The target is a DUF2258 domain-containing protein from the TACK group, possibly just one domain of it.

Target sequence: MPYELSSGLVIAGAYADKIRRTLFAQAKSINVSTDEVVRASAELNVVLYEILVNRLKIDKGDAVRIRIEYNVNDGKIEWLYGTLKIEAFKRINDEEVGKIVREIIAKAEELIKERLGR

Starting nanobody, numbered sequentially along the chain: QVQLVESGGGSVQAGGSLRLSCAASGSKYKLYLWGWFRQAPGKEREGVAALNLLANKTYYADSVKGRFTVSLDNAKNTVYLQMNSLKPEDTALYYCAADVLVGLDVLDEDDYDYWGQGTQVTVSA

Backbone model:
């Protein structure tokens, strides 16, 4: 049965470090050396970099969730690339969000009164 | 453990050139990311140039674009920074950095695990 590596939802600027750290944490229970964790992480980084940076052009402030399954054969990690799943989330521009927040706050009492009654 | 040793720093007059070198040793793994950073007195450390071997791409801060060139000699496991048309504003302690993984912003010092101790570059007017 294959193992699964999941980054969880992470700020995209930290994606590579999160993948490596998660794999290190799993390595203790799956009998994989530190050297192999580093090698496998770099291999996966090649694929993820092409997807996230070159093709999707994800910004550091965006968010991603990365999942991939792998087998361990004789202490070696074998990525099952056919199982790779990525969820990518674009951050709404902070200035745009702030403008809306300021506009709504300025009329908050009126809005609350209108929707919830006096 | 990975050790990075910079060399080639020194003093030069404005308009001159210097070539910095950074030799890596002790790595069991290929270093896919190489970067040069600098810190001038009283300023925060800033990214200057980077070489990303996963993308086969080089990156430069706007302040050095067209004047500095980063390159790698794989056989010697050594990255270089060729600095031309030097200005007094380039005066700083220059650091070599490297990593096994490549993040989203290769000119961000937080993307690098391995660091040299720095080599001083002084450019006089």
């Amino acid at each position: 049965m294959p193992y699964e590596l999941s980054s969880g939802l992470v700020i995209a600027g930290a994606y590579a470090d999160k993948i490596r750290r998660t794999l290190f944490a799993q390595a203790k229970s799956i009998n994989v050396s530190t050297d192999e964790v580093v090698r496998a992480s770099a291999e996966l980084n090649v694929v993820l970099y092409e997807i996230l940076v070159n093709r999707l052009k994800i910004d550091k402030g965006d968010a991603v969730r990365i999942r991939i399954e792998y087998n361990v054969n004789d202490g070696k990690i074998e990525w099952l690339y056919g199982t790779l799943k990525i969820e990518a989330f674009k951050r709404i521009n902070d200035e745009e969000v702030g403008k809306i927040v300021r506009e709504i706050i300025a009329k908050a009492e009126e809005l609350i009164k209108e929707r919830l009654g006096r | 453990q990975v050790q990075l040793v910079e060399s080639g720093g020194g003093s030069v007059q404005a308009g001159g050139s210097l070539r910095l070198s950074c030799a890596a040793s002790g790595s069991k793994y290929k270093l896919y990311l190489w970067g040069w950073f600098r810190q001038a007195p009283g300023k925060e450390r800033e990214g200057v140039a980077a070489l990303n071997l996963l993308a086969n791409k080089t990156y430069y801060a706007d302040s050095v674009k067209g004047r500095f060139t980063v390159s790698l000699d794989n056989a010697k496991n050594t990255v270089y920074l060729q600095m031309n048309s030097l200005k007094p504003e380039d005066t700083a302690l220059y650091y070599c950095a490297a990593d096994v993984l490549v993040g989203l912003d290769v000119l961000d010092e937080d993307d690098y695990d391995y660091w040299g101790q720095g080599t001083q570059v002084t450019v006089s007017a």

All structures and outcomes here are computed, so better and worse describe predictions, not measured affinities.

## Variant 1: CDR1 and CDR2

The binder mutations Tyr29Ser/Leu54Val shorten two side chains. Their original contacts are unknown because the starting design, the first incumbent, cannot be placed reliably on the target. The pair is expected to hurt. Placement remains uncertain, leaving no structural explanation.

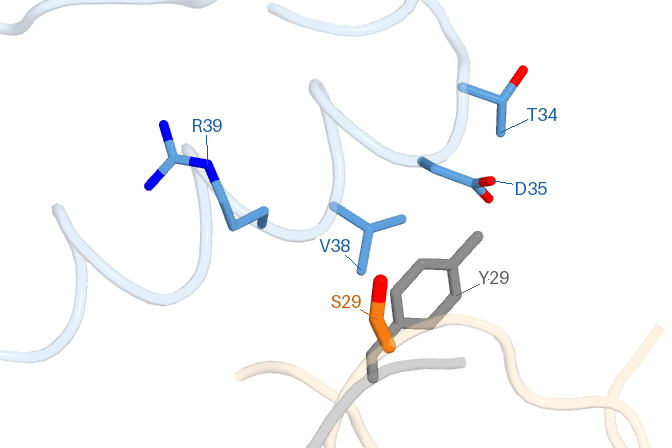
Tyr29Ser near target Asp35, Val38 and Arg39, with the old side chain gray, the new one orange and target residues blue. Here and below, any dashes link polar atoms that lie close in one sampled model; some don't hold up in repeat predictions, and the text doesn't count them.

## Variant 2: Positions 102 and 113

Val102Gly/Asp113Gln removes a side chain and a charge from CDR3, again with no known contacts to consult. The modelled interface deteriorates. This variant also lacks a dependable binding mode, and the starting design stays.

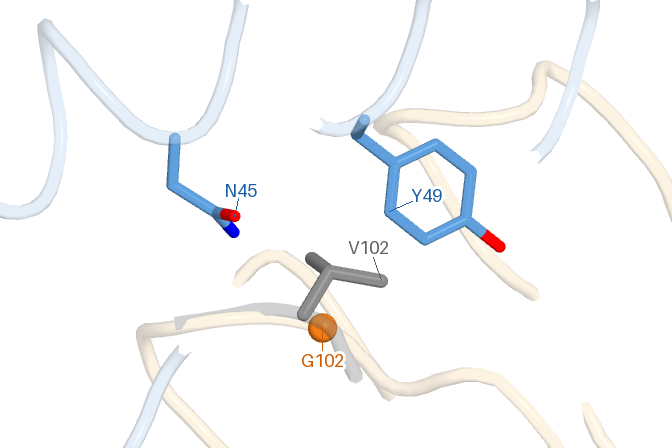
Val102Gly with target Asn45 and Tyr49.

## Variant 3: Position 108

Asp108Arg reverses a charge in CDR3, where the aspartate has no established partner. The mutation is expected to help, and the variant becomes the incumbent. The binder now takes up a defined position, with Arg108 against target Ala14. That modest contact hardly explains the gain, although losing a negative charge from an acidic loop may contribute.

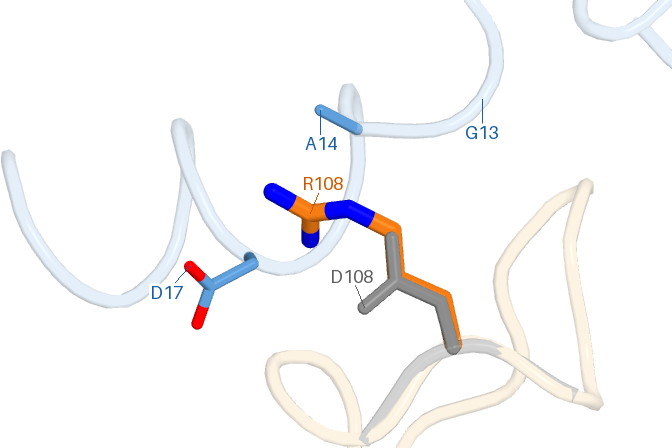
Asp108Arg with target Gly13, Ala14 and Asp17, the old binder superposed on the new pose.

## Variant 4: Positions 28 and 108

Lys28Asn/Arg108Tyr replaces two positive residues: Lys28 forms a salt bridge with target Asp35, and Arg108 touches target Ala14. The modelled interface deteriorates sharply, and the binder can no longer be placed with confidence. Asparagine cannot preserve the ion pair, but the loss of arginine could matter too.

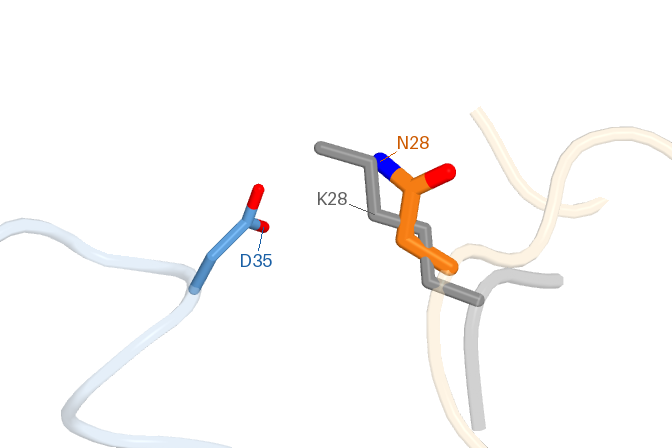
Lys28Asn with target Asp35.

## Variant 5: Positions 28 and 108 again

Lys28Pro/Arg108Glu alters the same residues, which in the incumbent still meet target Asp35 and Ala14. This combination is expected to hurt.

Glu108 forms a salt bridge with target Lys60, while Pro28 only grazes Asp35. Binder Tyr32, Leu54 and Val100 gain contacts with target Ala42, Asn45 and Arg20, respectively. However, binder Tyr29 loses its hold on target Asp35 and Arg39, and binder Asn52 its hydrogen bond to target Tyr49. The binder seems to shift, giving up more than it gains.

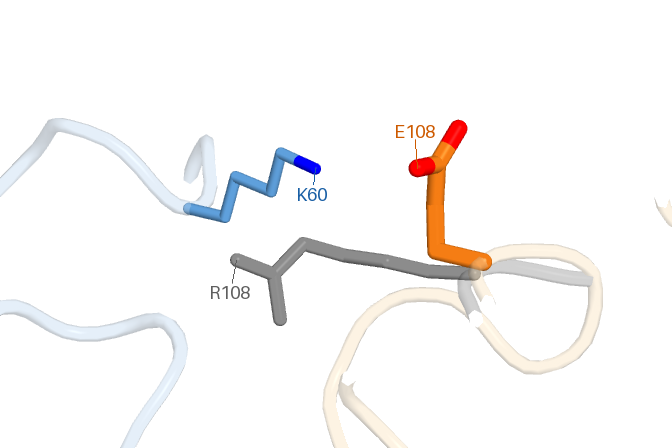
Arg108Glu with target Lys60, the old binder superposed on the new pose.

## Variant 6: Positions 101 and 112

In Leu101Phe/Tyr112Arg, the outgoing leucine nestles among target Ala16, Arg20, Ser41, Ala42 and Asn45, whereas the tyrosine just brushes Arg20. The pair is expected to hurt badly. No reliable placement survives. Phenylalanine may be too bulky for this site between helices, or the new arginine may repel target Arg20.

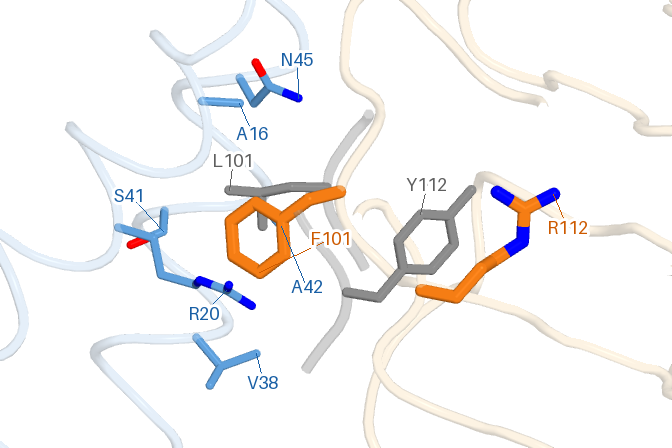
Leu101Phe/Tyr112Arg with target Ala16, Arg20, Ser41, Ala42 and Asn45.

## Variant 7: Positions 101 and 105

Leu101Tyr/Asp105Leu changes the same enclosed leucine, together with an aspartate that forms a salt bridge with target Lys60. The modelled interface deteriorates severely, and the binding mode becomes uncertain. A second aromatic ring faring poorly at 101 suggests limited room, though removing the ion pair could also account for the result.

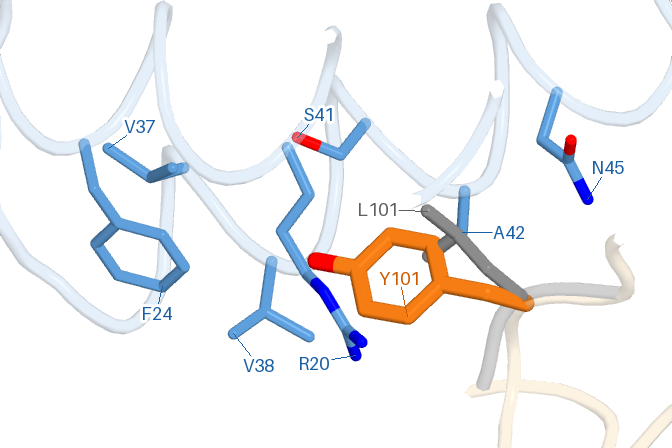
Leu101Tyr with target Arg20, Ser41, Ala42 and Asn45.

## Variant 8: Positions 99 and 102

Asp99Phe/Val102Trp introduces two aromatic residues. Asp99 pairs with target Arg20, while Val102 rests against target Tyr49 and makes backbone hydrogen bonds with target Tyr15 and Asn45. These mutations are expected to hurt greatly. The model no longer settles on a position for the binder. Phenylalanine forfeits the salt bridge, and tryptophan may push the loop beyond hydrogen-bonding distance.

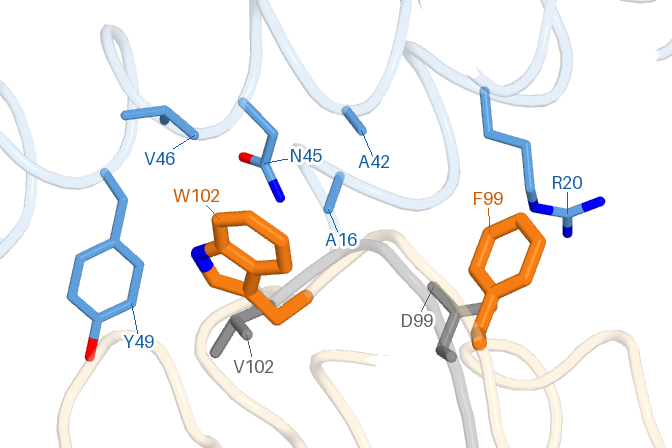
Asp99Phe/Val102Trp with target Arg20, Asn45 and Tyr49.

## Variant 9: Positions 29 and 101

Tyr29Asp/Leu101Val shortens two interface residues. Tyr29 lies against target Val38 and Arg39 and hydrogen-bonds to the backbone of target Asp35. Leu101 occupies its site beside target Ala16 and Ser41. The modelled interface improves, and both mutations join Arg108 in the new incumbent.

Asp29 retains only the Arg39 contact, and Val101 keeps target Ala16, Ser41 and Asn45. Binder Asp113 also comes close to the like-charged target Asp17. Thinner contacts do not readily explain a gain. Valine may fit more comfortably, or aspartate may suit the positive Arg39, but neither is tested alone.

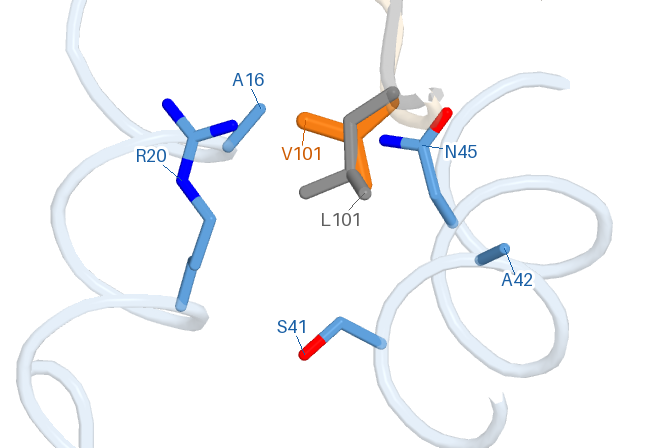
Leu101Val with target Ala16, Arg20, Ser41, Ala42 and Asn45.

## Variant 10: Position 111

Asp111Gln neutralizes a CDR3 residue that lightly touches target Gly13, Asp17 and Arg20. The modelled interface is essentially unchanged, so the incumbent stays. Gln111 forms a hydrogen bond to the Gly13 backbone. Such a bond may add little if it merely replaces one to water.

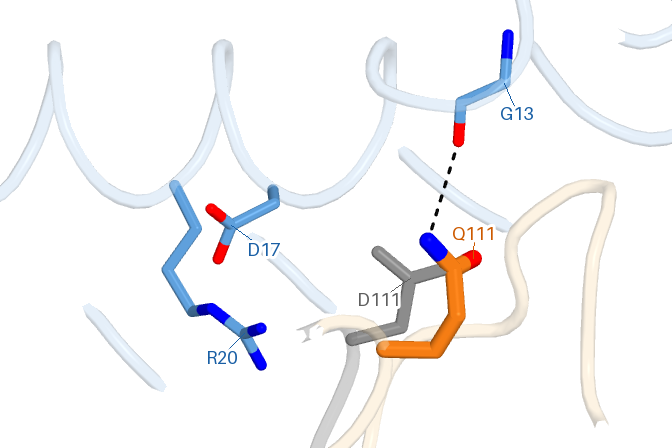
Asp111Gln with target Gly13, Asp17 and Arg20.

## Variant 11: Positions 101 and 104

Val101Glu/Leu104Tyr replaces two aliphatic residues. Val101 meets target Ala16, Ser41 and Asn45, and Leu104 sits among target Ala12, Gly13, Tyr15, Val53 and Lys60. The change is expected to hurt substantially. The binder loses its defined placement, perhaps because burying glutamate is costly or because a rigid ring fits poorly at 104.

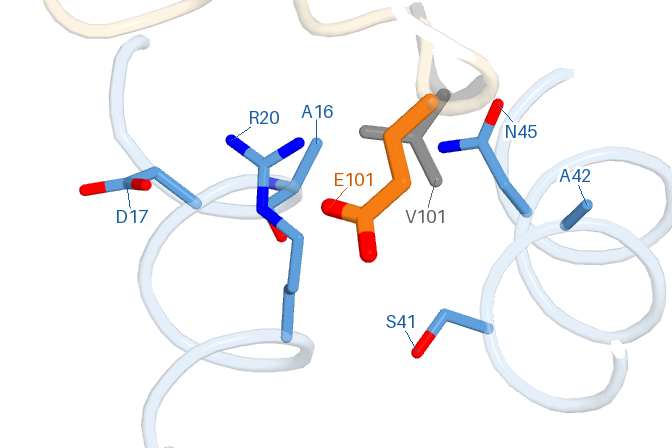
Val101Glu with target Ala16, Asp17, Ser41 and Asn45, the variant superposed on the earlier design's pose.

## Variant 12: Positions 54 and 59

Leu54Arg/Tyr59Asp puts charges into CDR2, where Leu54 leans on target Tyr49 and Tyr59 skims it. A large deterioration of the modelled interface follows.

Arg54 nevertheless touches target Val46 and Tyr49 and hydrogen-bonds to target Asn45 and the Ala42 backbone. Asp59 finds no lasting partner. The added contacts do not explain the loss, which may reflect the cost of stripping water from arginine without a countercharge, or the removal of Tyr59.

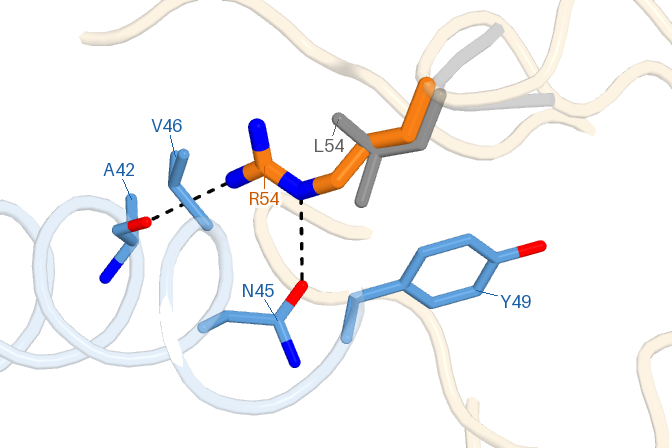
Leu54Arg with target Ala42, Asn45, Val46 and Tyr49.

## Variant 13: Positions 104 and 111

Leu104Met/Asp111Gln changes the leucine lodged between target Tyr15, Val53 and their neighbours, along with the aspartate that grazes target Gly13, Asp17 and Arg20. The pair is expected to help, and both mutations are carried forward.

Met104 keeps the leucine's contacts and also reaches target Leu52 and Ile58, while Gln111 again bonds to the Gly13 backbone. Because Asp111Gln alone made little difference, methionine is the likelier source of the gain. Its longer, flexible side chain probably fills this hydrophobic pocket more completely.

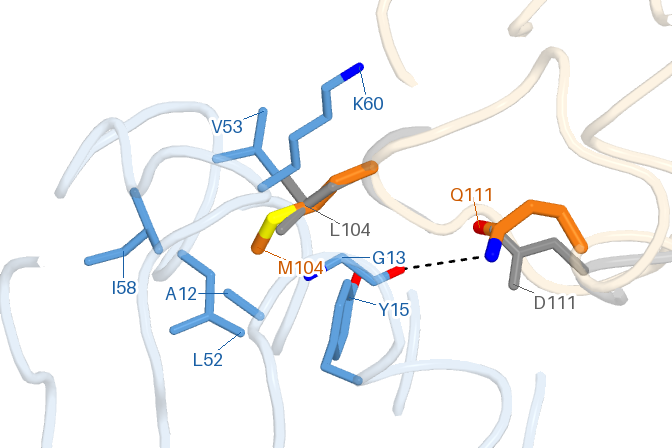
Leu104Met/Asp111Gln with target Gly13, Tyr15, Leu52, Val53 and Ile58.

## Variant 14: Positions 57 and 113

Lys57Glu/Asp113Gln alters a CDR2 lysine with no persistent target contact and an aspartate that forms salt bridges with target Arg20 and Arg21, close to target Asp17. The modelled interface holds about level, and the incumbent is retained. Glu57 remains unengaged, while Gln113 touches and hydrogen-bonds to Arg20. Relief from repulsion by Asp17 may offset the lost salt bridges.

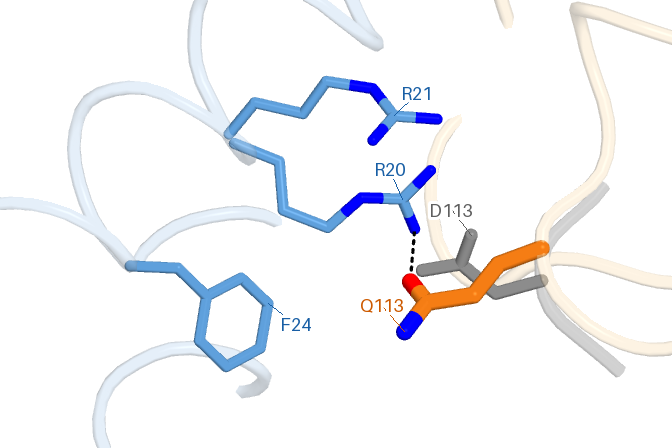
Asp113Gln with target Arg20 and Arg21.

## Variant 15: Positions 104 and 113

Met104Pro/Asp113Gln replaces the methionine that reaches target Leu52 and Ile58 and the aspartate paired with target Arg20 and Arg21. It is expected to hurt severely, and no credible binding mode remains. Since Asp113Gln was tolerated in the preceding variant, suspicion falls on proline, which is probably too short for the pocket and may distort the loop.

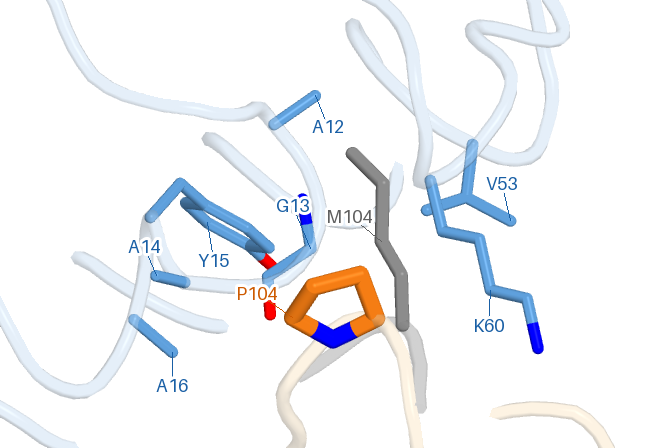
Met104Pro with target Ala12, Gly13, Tyr15, Val53 and Lys60, the variant superposed on the earlier design's pose.

## What the target asks of a binder

The best design is variant 13, carrying Tyr29Asp/Leu101Val/Leu104Met/Asp108Arg/Asp111Gln. Its modelled interface is far better than that of the starting design, though predicted with only moderate confidence.

Final sequence: QVQLVESGGGSVQAGGSLRLSCAASGSKDKLYLWGWFRQAPGKEREGVAALNLLANKTYYADSVKGRFTVSLDNAKNTVYLQMNSLKPEDTALYYCAADVVVGMDVLREDQYDYWGQGTQVTVSA

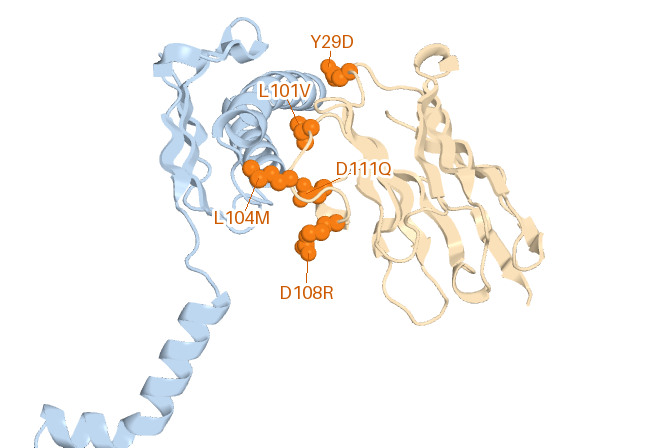
The final complex, with the target pale blue, the binder pale orange and side chains that differ from the start as orange spheres.

The predictions favor an interface carried by aliphatic CDR3 residues: valine at 100 against target Val38 and Ala42, a compact side chain at 101, valine at 102 with its backbone hydrogen bonds, and flexible methionine at 104 reaching target Leu52 and Ile58. In CDR2, binder Asn52, Leu54 and Ala55 gather around target Tyr49.

Around this core, the favored design matches charges: binder Lys28 with target Asp35, binder Asp99 with target Arg20, and binder Asp105 with target Lys60. Arginine is preferred at 108, although it has no clear contact in the final model. Binder positions 57, 111 and 113 appear more tolerant.

The predictions argue against aromatic rings at 101, 102 and 104, charge at 54 or 101, proline at 104, and removing the salt bridges at 28, 99 and 105. Each warning comes from paired mutations, so the blame on any single residue remains an inference.